# Editing a minibinder against a transglutaminase-like cysteine peptidase

The target is a transglutaminase-like cysteine peptidase from *Sulfurimonas* sp.

Target sequence: MKLLLIIFIAVNVYASSYPYFSSKEIDIIKNTSGNKAKNRVEDYIKTINYYKYLSKKEQLAKVNSYLNQLLSKTDSNNNKTTDYWETPKEFLKIGYGDCEDYAIIKYYTLLKLGFKKSRLYMTIVYDKFSKSYHMVLSYFETRGKPPLILDNLSFRILTLDKRDDLIVHKLINEDGTYTLDKNYCLLRVDETHPKLKSLLKKVKKDN

Starting binder sequence: GVEKELEMAVEAMKEFDPSFPQNPTEEDKKEVVKDMITDIPFIKAFMKKYGLDDDEHNQITLRHADLLGMDIDDYLLPN

All structures here are modelled, and all effects on binding are predicted by scoring those models rather than measured.

## Lys44Tyr/Ala45Phe

Lys44Tyr/Ala45Phe, in binder helix 3, is far inferior to the starting design by the score. Lys44 originally forms salt bridges with target Asp127 and Asp165, while Ala45 has no regular partner. The variant cannot be placed reliably on the target, and neither edit can be blamed individually.

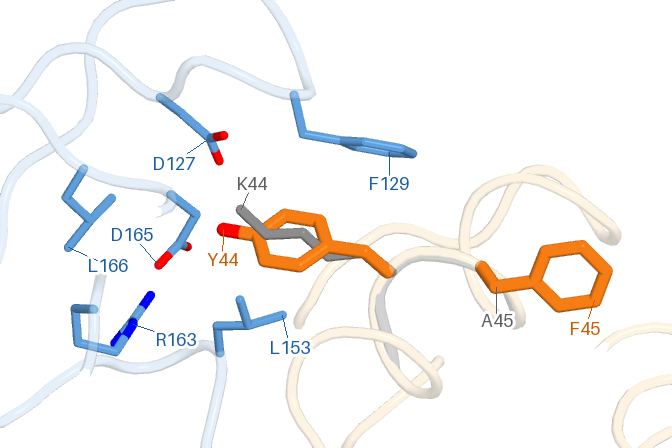
Lys44Tyr/Ala45Phe overlaid on the earlier pose, with old side chains gray, new ones orange, and target residues, including Asp127, Phe129 and Asp165, blue. Throughout, dashed lines are the polar contacts of just the one model drawn; the text counts only contacts that most of the models share.

## Lys48Gln/Glu56Arg

Lys48Gln/Glu56Arg is computed to be neutral and is not kept. In helix 3, glutamine lies against target Phe129 as lysine did. In helix 4, Glu56 only grazes target Lys73, so there may be little to lose when arginine finds no partner. Binder Thr61 also loses contact with target Phe155.

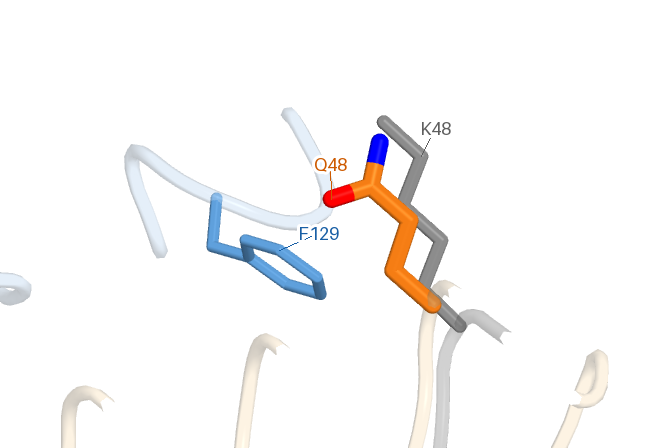
Lys48Gln beside target Phe129.

## Glu26Lys/Lys44Tyr

Glu26Lys/Lys44Tyr is predicted to destabilize the complex greatly. Glu26, in helix 2, has no lasting target contact, while replacing Lys44 removes the charge paired with target Asp127 and Asp165. No dependable binding geometry emerges, leaving the cause unresolved.

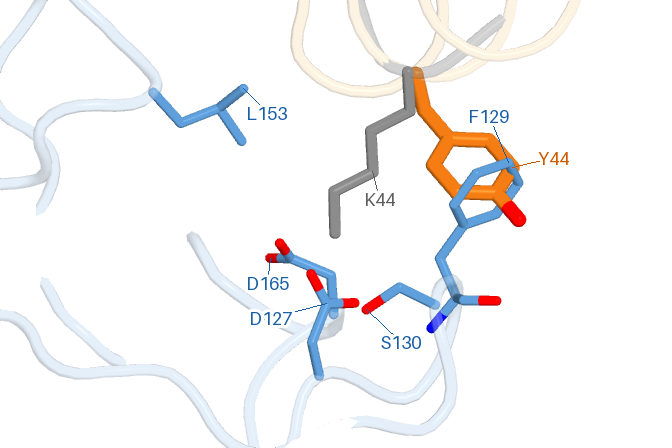
Lys44Tyr overlaid on the earlier pose, near target Asp127, Phe129, Leu153 and Asp165.

## Asp66Glu/Asn79Asp

By the score, Asp66Glu/Asn79Asp is level with the starting design and is set aside. Neither position, in helix 4 and the terminal loop respectively, engages the target consistently before or after. Binder Asp55 gains contact with target Ser72, without evident benefit.

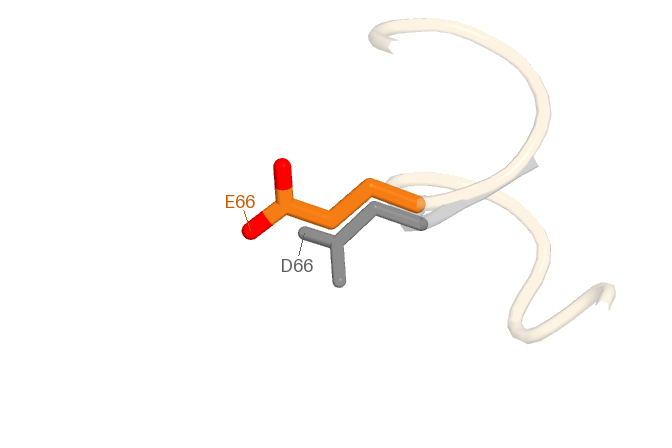
Asp66Glu, with no target residue near enough to draw.

## Thr61Ile

Thr61Ile is computed to be highly unfavorable, so the starting design remains the best design so far. Threonine in helix 4 rests against target Phe155. Isoleucine might seem suited to an aromatic neighbor, yet it yields no reliable pose. Its extra bulk or missing hydroxyl may be responsible.

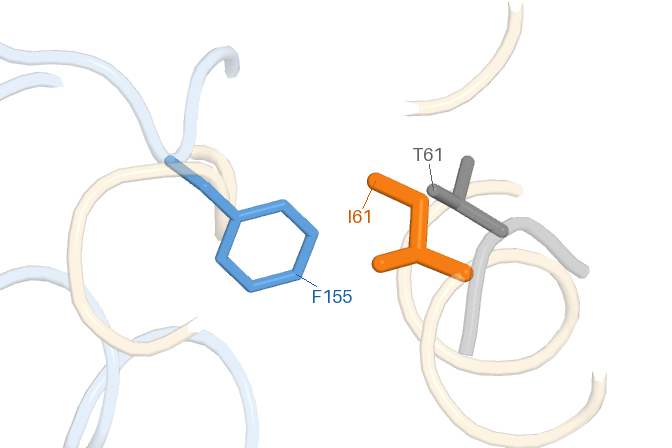
Thr61Ile overlaid on the earlier pose, beside target Phe155.

## Lys44Tyr/Asp54Ser

Lys44Tyr/Asp54Ser is predicted to stabilize the complex and becomes the best design so far. Tyr44 trades lysine's salt bridges for a hydrogen bond and packing with target Asp127, while still touching target Phe129, Leu153 and Asp165. In helix 4, Ser54 preserves aspartate's hydrogen bond to target Asn152 and its contact with Leu153. Binder Ile40 now reaches Leu153 too, while binder Lys48 leaves Phe129.

Both edits may relieve repulsion: Lys44 was near target Arg163, and Asp54 near target Asp151. Since Tyr44 fared badly in two other pairings, its value probably depends on context, but no variant isolates either edit.

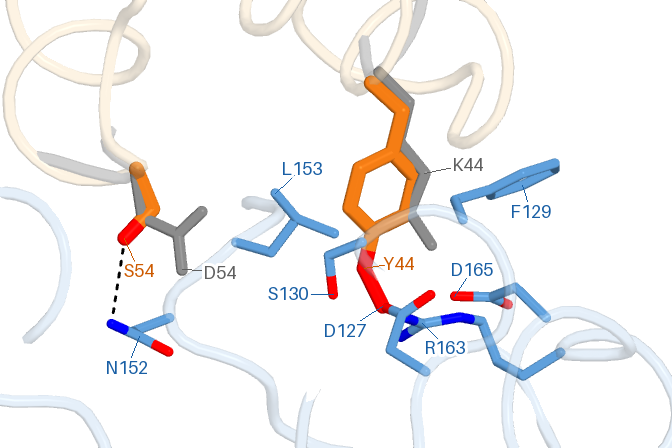
Lys44Tyr/Asp54Ser among target Asp127, Phe129, Asn152, Leu153, Arg163 and Asp165.

## Thr61Asp/Leu76Lys

Thr61Asp/Leu76Lys is far inferior by the score and is dropped. Both original residues touch target Phe155, and Leu76, in the terminal loop, also meets target Ala61 and Ser65. Burying charges against this largely nonpolar patch is plausibly costly, though the variant's placement is too uncertain to confirm this.

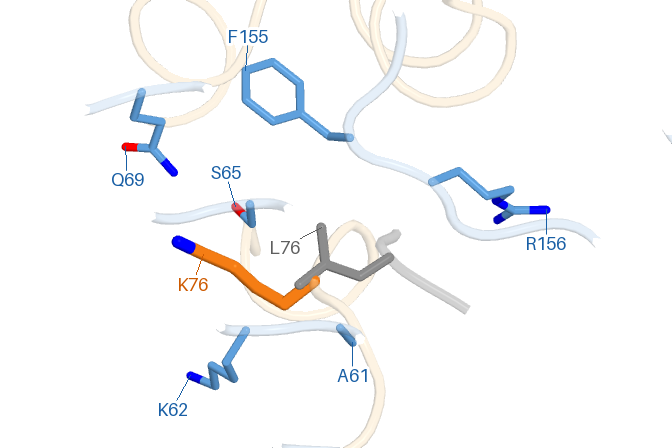
Leu76Lys overlaid on the earlier pose, near target Ala61, Lys62, Ser65 and Phe155.

## Ser54Leu/Leu62Tyr

Ser54Leu/Leu62Tyr, both in helix 4, is predicted to destabilize the complex severely. Previously, Ser54 hydrogen-bonds to target Asn152, and Leu62 sits against target Gln69 and Phe155. The binder now adopts a different pose in which neither position holds a contact. One or both larger side chains may not fit the original arrangement.

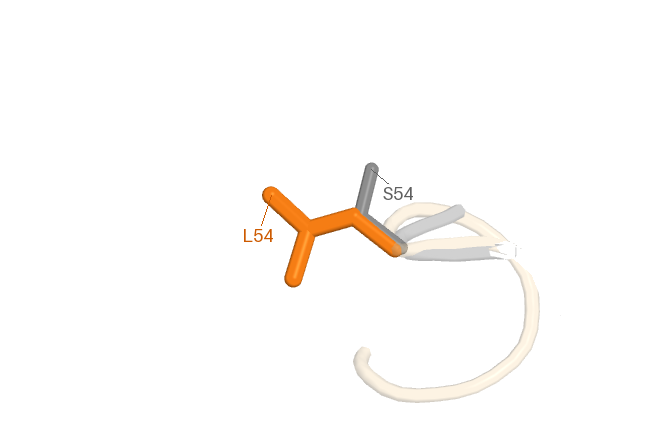
Ser54Leu with the old binder overlaid on the new pose and no target residue near enough to draw.

## Asp55Glu

Asp55Glu is computed to be strongly unfavorable. In the best design so far, this helix 4 aspartate hydrogen-bonds to target Tyr102. Glutamate keeps the charge but adds a methylene, and no trustworthy pose results. Reach and geometry therefore seem to matter here.

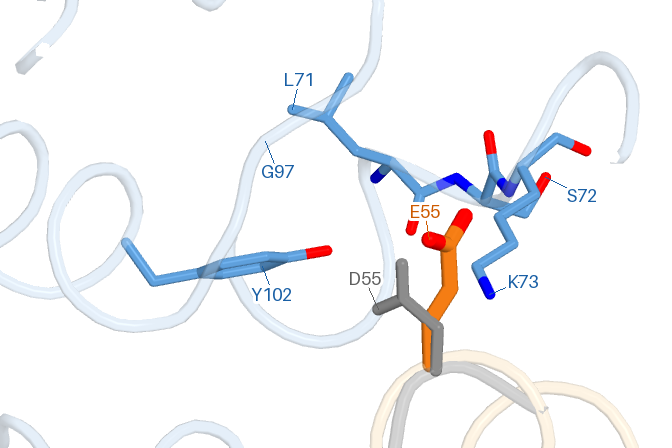
Asp55Glu overlaid on the earlier pose, near target Leu71, Lys73 and Tyr102.

## Leu76Pro

By the score, Leu76Pro is greatly inferior. Besides its side-chain packing, Leu76 forms a backbone hydrogen bond with the backbone of target Ile157. Proline lacks an amide hydrogen, restricts the loop and offers less nonpolar reach. Any of these could explain why the binder finds no convincing placement.

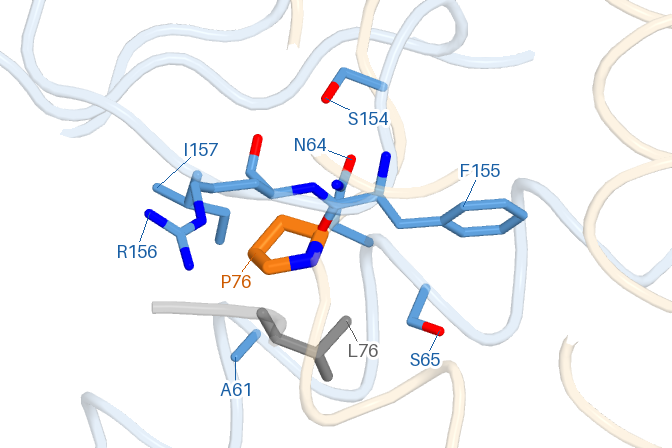
Leu76Pro overlaid on the earlier pose, near target Ala61, Ser65, Phe155 and Ile157.

## Met47Lys

Met47Lys is computed to be favorable and is carried forward. In helix 3, lysine lies against target Leu153 as methionine did, presumably through its hydrocarbon stem. Elsewhere, binder Glu56 gains a salt bridge with target Lys73, and binder Ser54 loses contact with Leu153. The benefit may be indirect, since the contact at position 47 does not explain it.

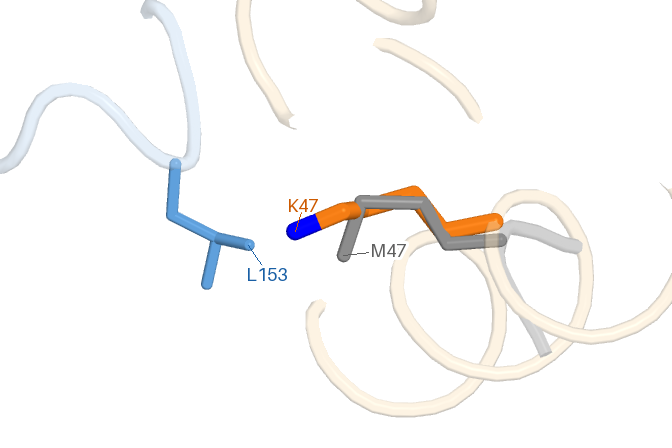
Met47Lys beside target Leu153.

## Glu56Lys/Leu62Thr

Glu56Lys/Leu62Thr is predicted to destabilize the complex sharply and is discarded. Lys56 replaces the acid paired with target Lys73, and Thr62 offers less nonpolar surface to target Gln69 and Phe155. The earlier tolerance of Arg56 casts suspicion on Thr62, but that was a different background, and this variant has no reliable pose to inspect.

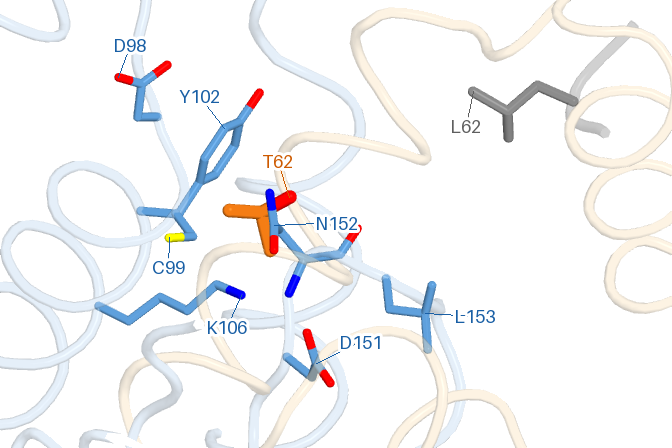
Leu62Thr overlaid on the earlier pose, with target residues including Tyr102, Asp151, Asn152 and Leu153.

## Pro78Glu/Asn79Asp

Pro78Glu/Asn79Asp is superior by the score and becomes the best design so far. In the terminal loop, Pro78 only brushes target Arg156, Ile157 and Leu158, whereas Glu78 forms a salt bridge with target Lys162. Position 79 still has no regular partner, and binder Glu56 loses its bridge to target Lys73. The new charge pair is a plausible source of the gain, although Pro78Glu is not tested alone.

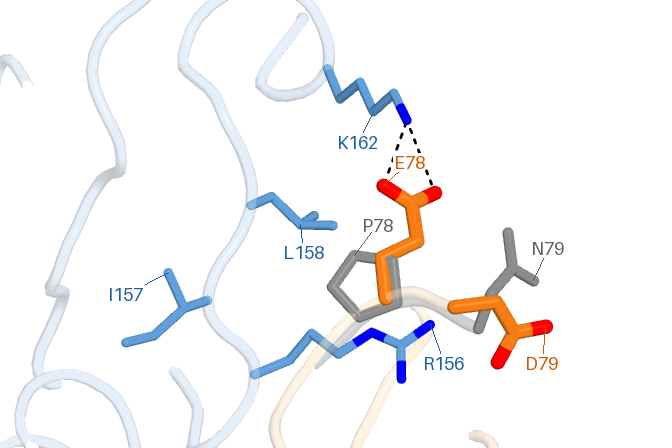
Pro78Glu/Asn79Asp near target Arg156, Ile157, Leu158 and Lys162.

## Leu62Tyr

Leu62Tyr alone is computed to be unfavorable. Tyrosine keeps leucine's contact with target Gln69 but loses Phe155, and binder Leu77 loses a backbone hydrogen bond to target Arg156. New contacts, from binder Glu56 to target Lys73 and binder Asn58 to target Asn68, apparently fail to compensate. Leucine's shape seems to suit this site better.

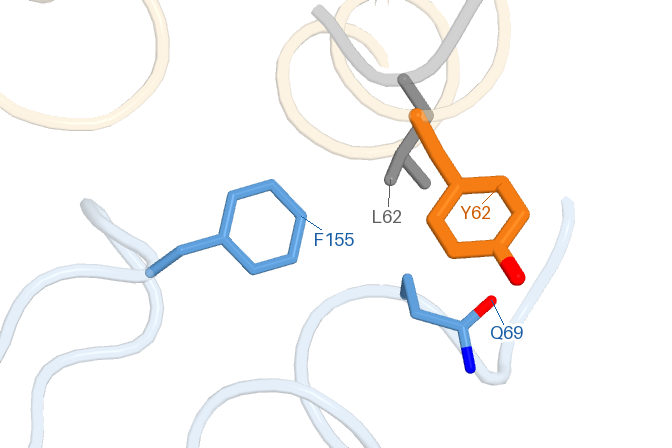
Leu62Tyr beside target Gln69 and Phe155.

## Glu56Asp/Leu77Met

Glu56Asp/Leu77Met is predicted to leave stability about unchanged and is not adopted. Either acid at position 56 merely skims target Lys73. In the loop, Met77 retains contact with target Lys57 and Ala61 and adds Ile157, but loses the backbone hydrogen bond to target Arg156. These changes may cancel.

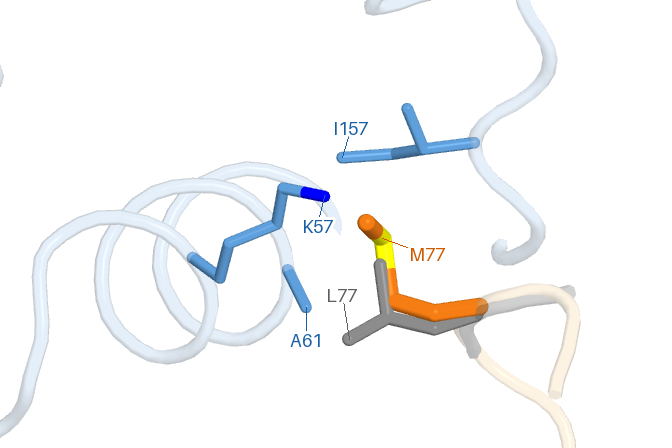
Leu77Met near target Lys57, Ala61 and Ile157.

## Ile43Val/Glu78Leu

The score rates Ile43Val/Glu78Leu far inferior to the best design so far. Valine shortens a helix 3 side chain that meets target Leu153, and leucine cannot replace the salt bridge to target Lys162. Either loss could matter, but the modelled placement is too uncertain to say.

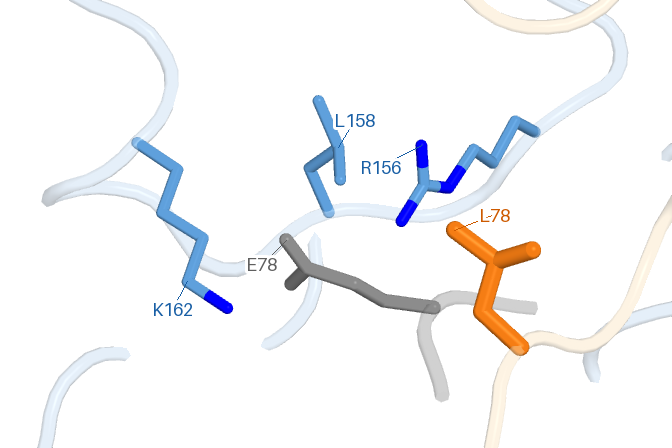
Glu78Leu near target Arg156, Leu158 and Lys162.

## Asp73Glu

Asp73Glu is computed to be neutral, so aspartate stays. The longer loop side chain loses its packing against target Lys62 but preserves their salt bridge, suggesting that charge matters more than length here.

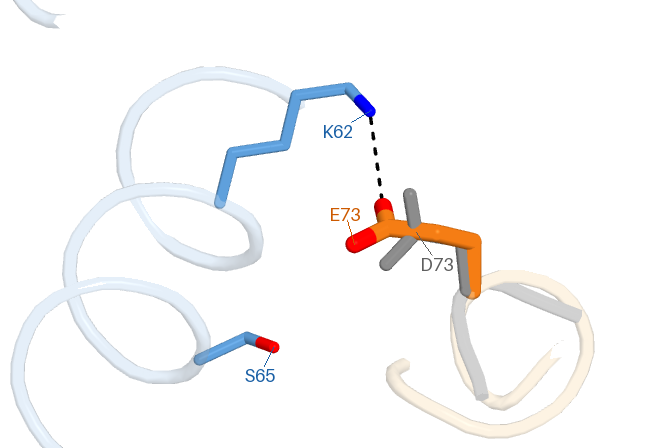
Asp73Glu beside target Lys62 and Ser65.

## Lys44Tyr/Met47Lys/Asp54Ser/Pro78Glu/Asn79Asp

The best design overall carries these five edits. It is far superior to the starting design by the score, and its interface is predicted with confidence.

Final binder sequence: GVEKELEMAVEAMKEFDPSFPQNPTEEDKKEVVKDMITDIPFIYAFKKKYGLDSDEHNQITLRHADLLGMDIDDYLLED

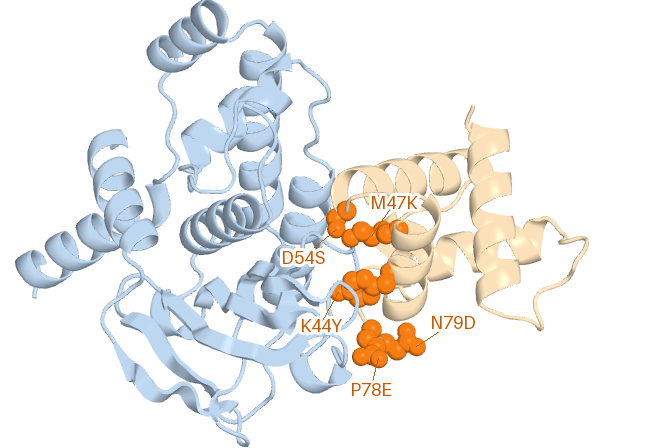
The whole final complex, with the target pale blue, the binder pale orange, and side chains that differ from the start as orange spheres.

## What this target wants from a binder

The predictions favor close packing around target Leu153 and Phe155. Binder Ile40, Ile43, Tyr44 and Lys47 offer nonpolar surface to the first, while Asn58, Thr61, Leu62, Ile72 and Leu76 surround the second. Shape appears important: threonine is preferred to isoleucine at binder position 61, and leucine to tyrosine at 62. The backbone of binder residues 75 to 77 is best left able to hydrogen-bond with target Arg156 and Ile157.

Around this core, the predictions favor matched polar groups. Binder Tyr44, hydrogen-bonded to target Asp127 and Asp165, is favored together with a small, neutral Ser54 beside target Asn152. A short acid at binder position 55 suits target Tyr102, and acids at 73 and 78 pair with target Lys62 and Lys162.

The clearest edits to avoid, each computed to be very unfavorable alone, are Thr61Ile, Asp55Glu and Leu76Pro. Paired edits also argue, less directly, against charges facing target Phe155, bulk at binder position 54, smaller side chains at 43 and 62, and removing the acid at 78.